Shaping a minibinder for the methyltransferase UbiE

A protein surface rich in leucine, isoleucine and aromatic rings poses a problem of fit. Burying such groups away from water is favorable, but they offer few directional bonds to hold a partner in place. The site considered here is a largely helical surface of this kind, dotted with polar residues, on the ubiquinone/menaquinone biosynthesis C-methyltransferase UbiE from Alphaproteobacteria.

The target sequence is: MKNLSNQFGNKKVSKSQKTKMVQDVFHKVSENYDLMNDLMSLGAHRLWKKRLLDIINIRDNEIIIDVGAGTGDIGSGIIKNNTSCKVYLVDSNPSMIRKGKSKTLNLNSRAKWINASAEKLPFNKKFFDKYLISFCLRNVTNIEESLIESYRVLKDGGQFVCLEFSKPITPMFNNIYNIYKNNIIPILGHYISNQKSSYQYLAESIDNFPNQKYLTYKLKEVGYVNIKHYNLFNGIAAIHSGWKV

The starting minibinder, 66 residues long, is: EDPLDRLIDALAEMFRAFGYSPKKIRRIERELRRFFRRYGDPGDIAERVIRIVRKAFLEAARRARQ

Modelled complex:
Amino acid sequence: MKNLSNQFGNKKVSKSQKTKMVQDVFHKVSENYDLMNDLMSLGAHRLWKKRLLDIINIRDNEIIIDVGAGTGDIGSGIIKNNTSCKVYLVDSNPSMIRKGKSKTLNLNSRAKWINASAEKLPFNKKFFDKYLISFCLRNVTNIEESLIESYRVLKDGGQFVCLEFSKPITPMFNNIYNIYKNNIIPILGHYISNQKSSYQYLAESIDNFPNQKYLTYKLKEVGYVNIKHYNLFNGIAAIHSGWKV
Amino acid sequence: EDPLDRLIDALAEMFRAFGYSPKKIRRIERELRRFFRRYGDPGDIAERVIRIVRKAFLEAARRARQ
Repeated sequence: MKNLSNQFGNKKVSKSQKTKMVQDVFHKVSENYDLMNDLMSLGAHRLWKKRLLDIINIRDNEIIIDVGAGTGDIGSGIIKNNTSCKVYLVDSNPSMIRKGKSKTLNLNSRAKWINASAEKLPFNKKFFDKYLISFCLRNVTNIEESLIESYRVLKDGGQFVCLEFSKPITPMFNNIYNIYKNNIIPILGHYISNQKSSYQYLAESIDNFPNQKYLTYKLKEVGYVNIKHYNLFNGIAAIHSGWKV
Repeated sequence: EDPLDRLIDALAEMFRAFGYSPKKIRRIERELRRFFRRYGDPGDIAERVIRIVRKAFLEAARRARQ
């Protein structure tokens, strides 16, 4: 089993180095965060986030945590479409929080921003109805610790939902996407923002993240049941859903 | 080498992998060079590239379901 806690893209690093280097990447791309999401997702990330919200099916009065909230797109969508839920918007990166607060100034008291890591959430066990993590899990320092923490903070009957880049299903699609991801994206990152290495990291983080079946296995190990995944764009991304019972 | 030339070469490689004809690839290259010369804004260039690449992936995905 590959120890991703000691990897920054394809480089071997200590855990503390990984945490800092990933934070540096997102600090450097934070001014162009929407453009980064468009590049990485071929412009589909908003449609995929909409699909995520359909799957999680938030109900009245639920308490939701959005881990790796970034600029708050999903949290904003939740608050705009539901008048009684609460959303905790969690991110470990101060630059992302500043940008997210700026974009979400008009949200009411039902949205709360928290600076914390996915591996150690400042909440009691069994606090949330829904846990969502979107385009973040591949970048956490320790995936296993993050998944264990997600399970801890969920109520019995709570749902975990993860939207993340994954592995294309067909070999031809996978090969062509690898050309896009490994060649075109870093060139554009250099041209757009002089941040080739940051965009190279982003591409490598996708390569190193486990496929749909392996993530399902990890969720099962943590204790989740009724685990399903939904391929998006031929598996370029996937949504995983699991339940705590 | 010019970053924009590298970008166009990488796109041509990708479109060849999609099975685009040499004629179609040359047309796309010409259109991209014309667009890049008129527009200096990196965001506009990235958006155009994303749009062209997404179209190719959607077409490939449709064919894979047949």

None of these binders has been made or assayed, so every structure and binding effect is a prediction. The binder meets the target with its first and third helices. Each step alters the template, meaning the best design so far, and is judged against it.

Q: What happens when the binder takes Leu4Ala and Phe18Trp in helix 1, together with Pro42Ile in helix 3?

A: It becomes a far poorer predicted binder. Leu4 rests against target Tyr191, which the short alanine hardly reaches. Trp18 still meets target Ile176, though binder Ala17 loses that contact, and Ile42 keeps the proline's partners, target Tyr191 and Ile192. Lost packing or the bulkier ring could be responsible, but this step cannot separate the changes. None is kept.

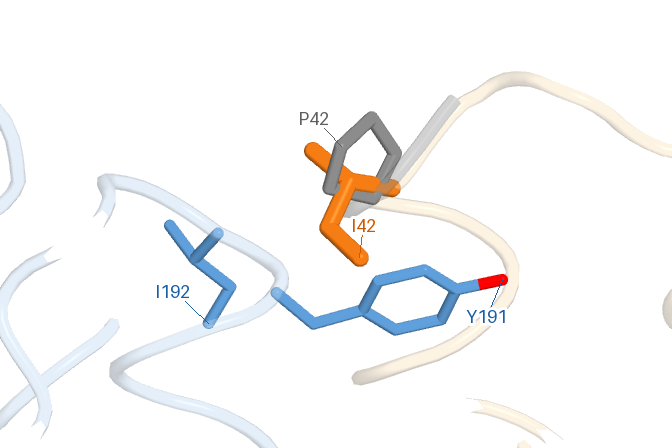
Pro42Ile, with the old side chain in gray, the new one in orange, and target Tyr191 and Ile192 in blue. Dashes in these pictures mark polar contacts in a single prediction; the text follows the consensus of the predictions, so the two can differ.

Q: How does Pro3Ile, near the beginning of helix 1, fare?

A: It performs about as well as the template in silico. The proline only grazes target Ile187, whereas isoleucine lies against target His190 and Tyr191. The extra contact brings no evident benefit, and proline stays.

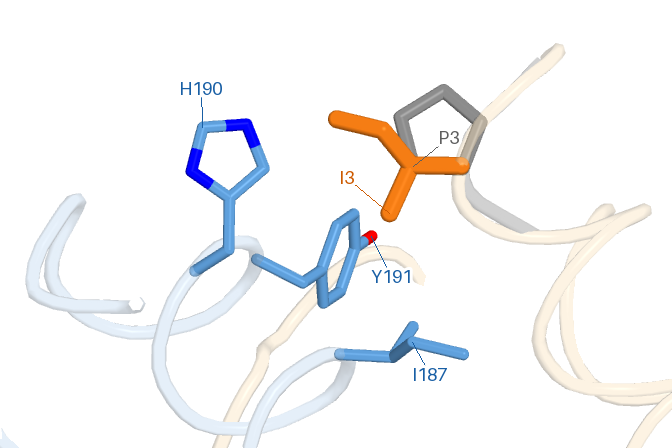
Pro3Ile beside target Ile187, His190 and Tyr191.

Q: What does Ala10Gln do in the middle of helix 1?

A: Predicted binding is essentially unchanged. Alanine is just within reach of target Ile179, Asn183, Ile184 and Ile187. Glutamine settles against Asn183 and Ile184 and forms a hydrogen bond with Asn183. That bond may only repay the cost of taking a flexible amide out of water, and the change is not adopted.

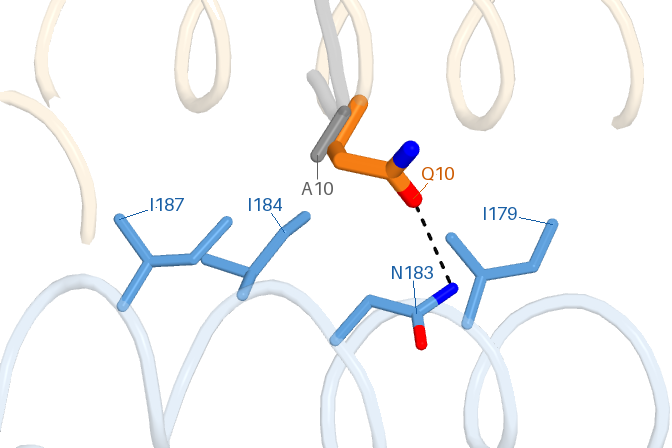
Ala10Gln among target Ile179, Asn183, Ile184 and Ile187.

Q: What if Pro3Asp puts a negative charge at the start of helix 1?

A: The variant is level with the template in silico. Aspartate leans on target Tyr191 in place of the proline's faint contact with target Ile187. Since both an acid and a hydrocarbon are tolerated, position 3 probably contributes little. The template stands.

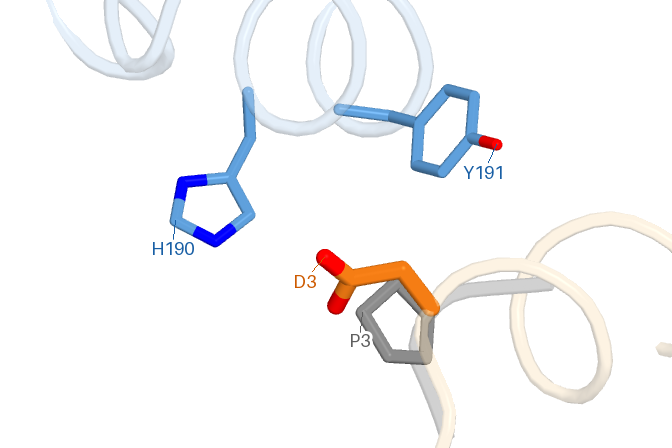
Pro3Asp near target His190 and Tyr191.

Q: Does Ile45Val, in helix 3, make a difference?

A: It makes no appreciable difference to predicted binding. Valine is a carbon smaller but touches target Tyr191 as isoleucine does, suggesting that the extra carbon is dispensable. Ile45 remains.

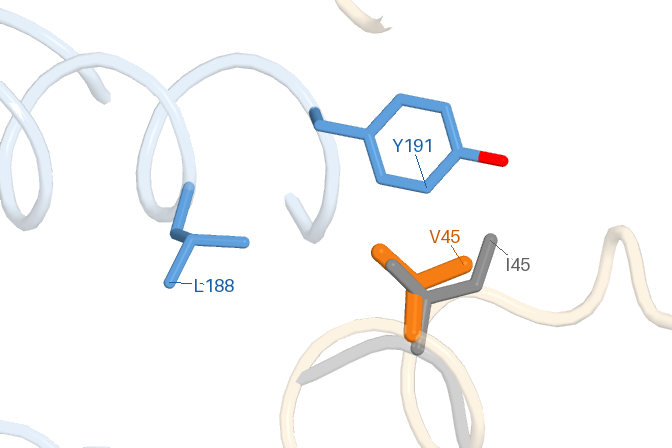
Ile45Val with target Leu188 and Tyr191.

Q: What comes of Phe18Lys, toward the end of helix 1?

A: The design underperforms badly in silico and is dropped. Phenylalanine covers target Ile176, but with lysine the binder has no reliably predicted placement, so no new contacts can be described. A likely reason is that a charged group gives up water at great cost beside a nonpolar side chain.

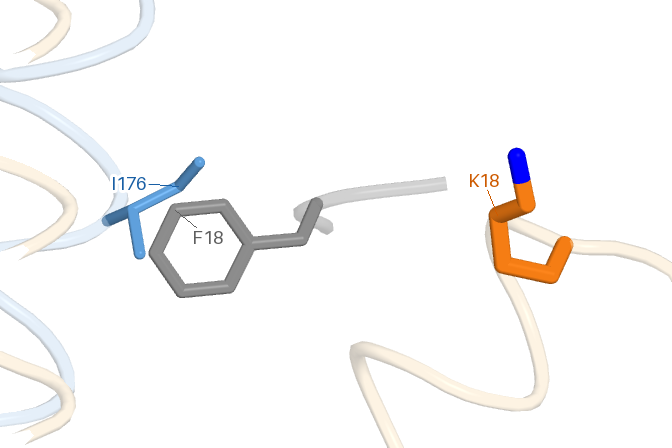
Phe18Lys laid onto the template's pose, beside target Ile176.

Q: How does the binder respond to Ile50Ser in helix 3?

A: The result is a much poorer predicted binder. Isoleucine fits against target Asp38, Leu39 and Leu42, while serine merely skims these and target Gly43. A small hydroxyl side chain presumably leaves the leucines poorly covered. Ile50 is retained.

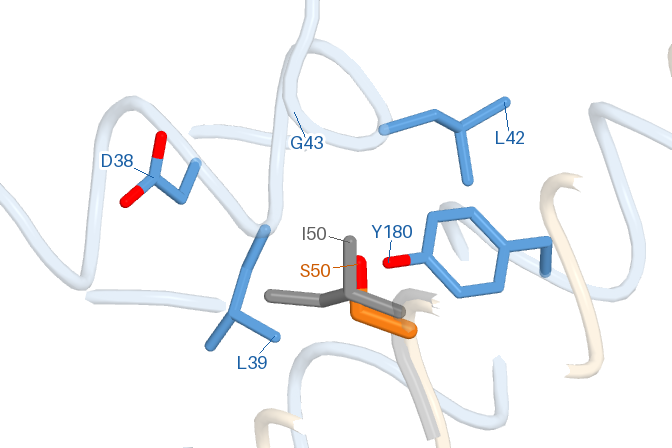
Ile50Ser facing target Asp38, Leu39, Leu42, Gly43 and Tyr180.

Q: And Phe18Leu?

A: This one roughly matches the template in silico. Leucine preserves the contact with target Ile176, and binder Leu7 picks up target Ile184. Taken with the lysine result, this suggests that position 18 needs nonpolar character more than an aromatic ring. The template is unchanged.

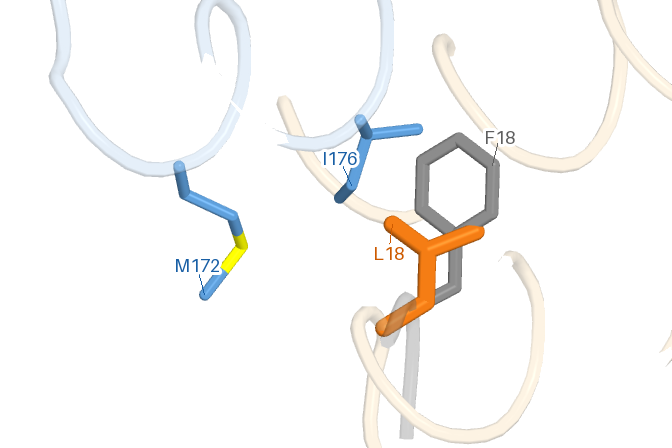
Phe18Leu next to target Met172 and Ile176.

Q: What is the effect of Phe57Arg in helix 3?

A: Predicted binding is far poorer, and the change is discarded. The phenyl ring nestles among target Leu42, Phe173, Ile176, Tyr177, Phe233 and Ile236. With arginine, the modelled complex is too uncertain to read. The pocket has no acidic side chain, so it probably cannot compensate for a buried positive charge.

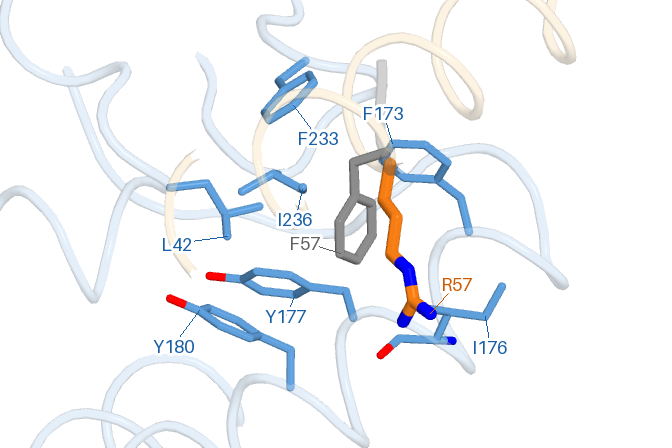
Phe57Arg superimposed on the template's pose, among target Leu42, Phe173, Ile176, Tyr177, Phe233 and Ile236.

Q: What does Gly43Ala do early in helix 3?

A: It leaves predicted binding about where it was. Binder Gly43 has no consistent contact with the target, and the added methyl only brushes target Leu35. Alanine generally suits a helix better than glycine, but no advantage shows here, and glycine stays.

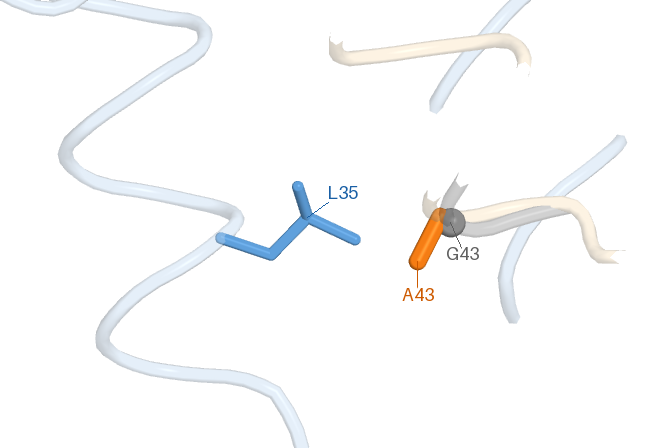
The binder's Gly43Ala change near target Leu35.

Q: How does Met14Leu, in helix 1, compare with the template?

A: The two are comparable in silico. Either side chain sits among target Ile176, Ile179, Tyr180 and Ile184, although in the variant binder Phe57 loses touch with target Phe233. This patch seems to accept either medium-sized nonpolar residue. Met14 is kept.

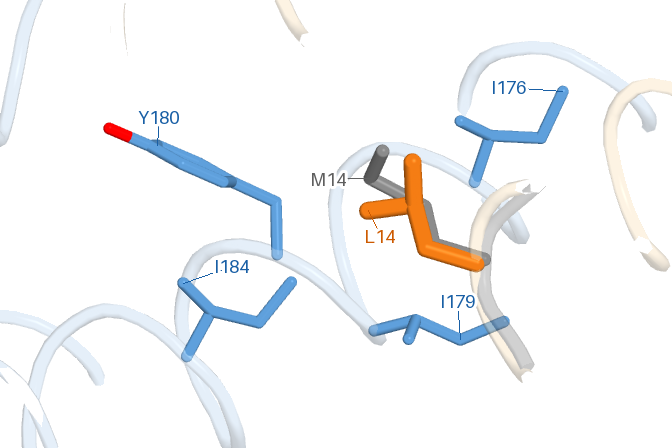
Met14Leu against target Ile176, Ile179, Tyr180 and Ile184.

Q: What follows from combining Phe18Met in helix 1 with Glu47Tyr and Phe57Met in helix 3?

A: The combination is a better predicted binder and becomes the template. Glu47 has no lasting target contact, whereas Tyr47 lies along target Leu35 and Asp38 and hydrogen bonds to the aspartate. Met18 keeps target Ile176. Met57 holds on to target Phe173, Ile176 and Tyr177 but gives up Leu42, Phe233 and Ile236.

Elsewhere, binder Glu13 gains a hydrogen bond to target Asn183, and binder Ala60 reaches target Met172. Binder Met14, Ala17 and Arg54 lose their packing with target Ile179, Ile176 and Leu42, respectively. Replacing an acid near Asp38 with a hydrogen bond donor makes chemical sense, as does fitting pliable methionines to a nonpolar surface, but no single change can take the credit.

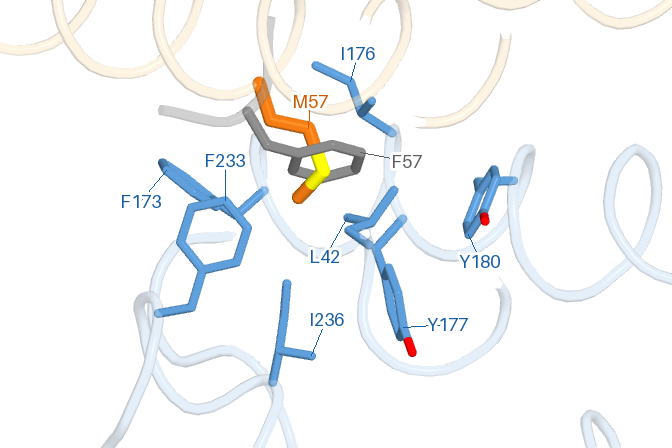
Phe57Met with target Leu42, Phe173, Ile176, Tyr177, Phe233 and Ile236.

Q: On this template, what about Glu13Gln in helix 1 with Pro42Arg and Tyr47Leu in helix 3?

A: Together they are about neutral in silico, and none is carried forward. Gln13 keeps the glutamate's contact with target Ile179 and its hydrogen bond to target Asn183. Arg42, like the proline, meets target Tyr191 and Ile192, and it adds a hydrogen bond to the Tyr191 backbone. Leu47 loses the tyrosine's hold on target Leu35 and Asp38. Binder Ala60 shifts from target Met172 to Phe173, while binder Arg63 takes up Met172. Gains may offset losses, or the Tyr47 contacts may matter less than they appear to.

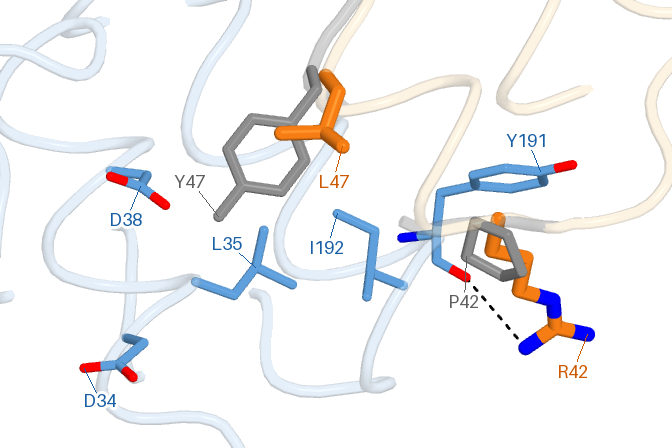
Pro42Arg and Tyr47Leu with target Leu35, Asp38, Tyr191 and Ile192.

Q: How do Met18Phe in helix 1 and Val49Ile and Val53Ile in helix 3 work out together?

A: They underperform by a wide margin in silico, so the template stands. Each position keeps its target partners: Ile176 for 18, Leu188 for 49, and Leu42 and Tyr180 for 53. Farther off, binder Leu4 leaves target Tyr191, binder Ala60 leaves target Met172, and the hydrogen bond from binder Glu13 to target Asn183 disappears. All three changes add bulk, which may prop the helices away from the target, though their separate effects are unknown.

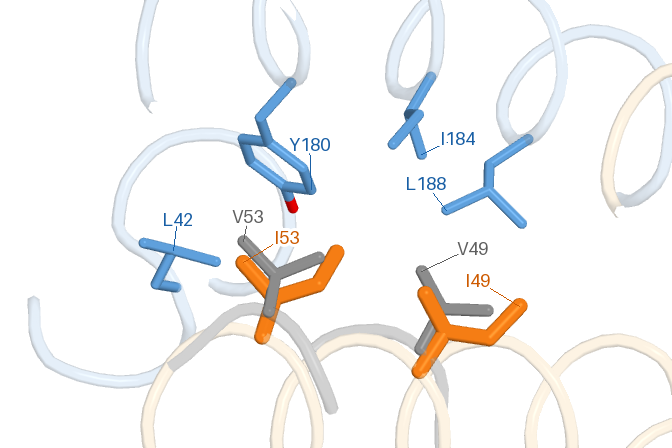
Val53Ile and Val49Ile opposite target Leu42, Tyr180, Ile184 and Leu188.

Q: What does Val53Ala do by itself?

A: It outperforms the template in silico and is carried forward. Valine touches target Leu42 and Tyr180, and alanine touches only Tyr180. Around it, however, binder Arg54 and Met57 now pack against target Leu42, and binder Met14 against target Tyr180. The smaller side chain plausibly lets its neighbors settle closer, a reading consistent with the poor showing of the variant containing Ile53.

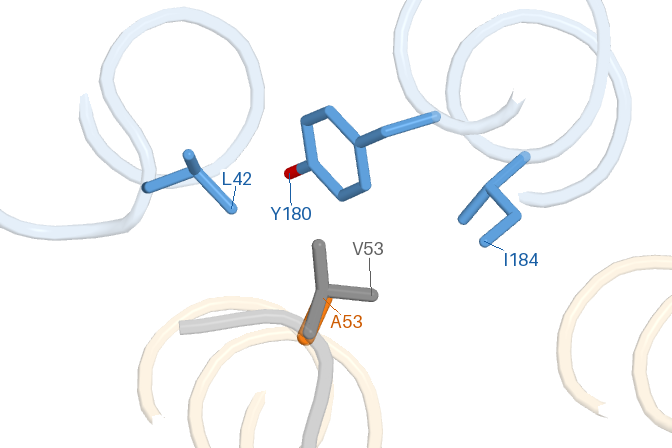
Val53Ala with target Leu42, Tyr180 and Ile184.

Q: How does Pro3Ile behave in the updated template?

A: Predicted binding again stays about the same. Pro3 now rests on target Tyr191, and isoleucine extends that contact to target His190 without evident reward. Proline remains.

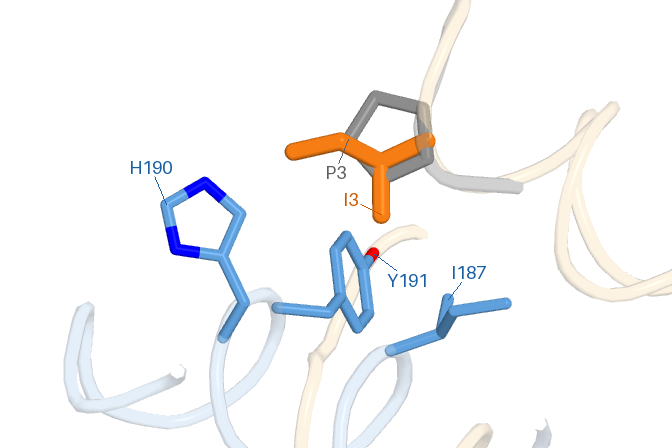
Pro3Ile in the updated template, near target Ile187, His190 and Tyr191.

The best design overall carries Phe18Met, Glu47Tyr, Val53Ala and Phe57Met, and it is a far better predicted binder than the starting one. Its sequence is: EDPLDRLIDALAEMFRAMGYSPKKIRRIERELRRFFRRYGDPGDIAYRVIRIARKAMLEAARRARQ

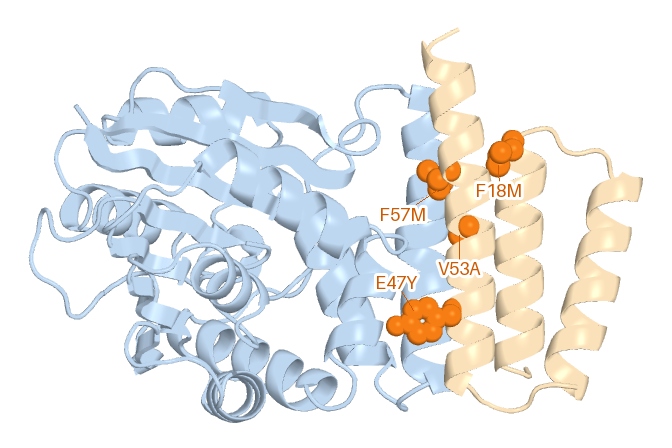
The whole final complex, with the target in pale blue, the binder in pale orange and the side chains that differ from the start as orange spheres.

For this target, the predictions favor a closely fitted nonpolar face spanning two helices. At its center, binder Ile50 covers target Leu39 and Leu42, Met57 occupies the pocket around target Phe173 and Tyr177, and a small alanine at 53 faces target Tyr180. Binder positions 14 and 18, over target Ile176, suit nonpolar side chains such as methionine or leucine. Binder Leu4, Leu7, Leu11, Ile45 and Val49 continue this face along the target stretch from Ile184 to Tyr191.

Hydrogen bonds accompany that core in the model: binder Glu13 to target Asn183, binder Tyr47 to target Asp38, and binder Arg54 to the backbone of target Leu42 and Gly43. None is shown to be essential, and added contacts at binder positions 3 and 10 bring no clear predicted gain. The predictions argue against a positive charge at 18 or 57, a small polar residue at 50 and, less certainly, added bulk across 18, 49 and 53.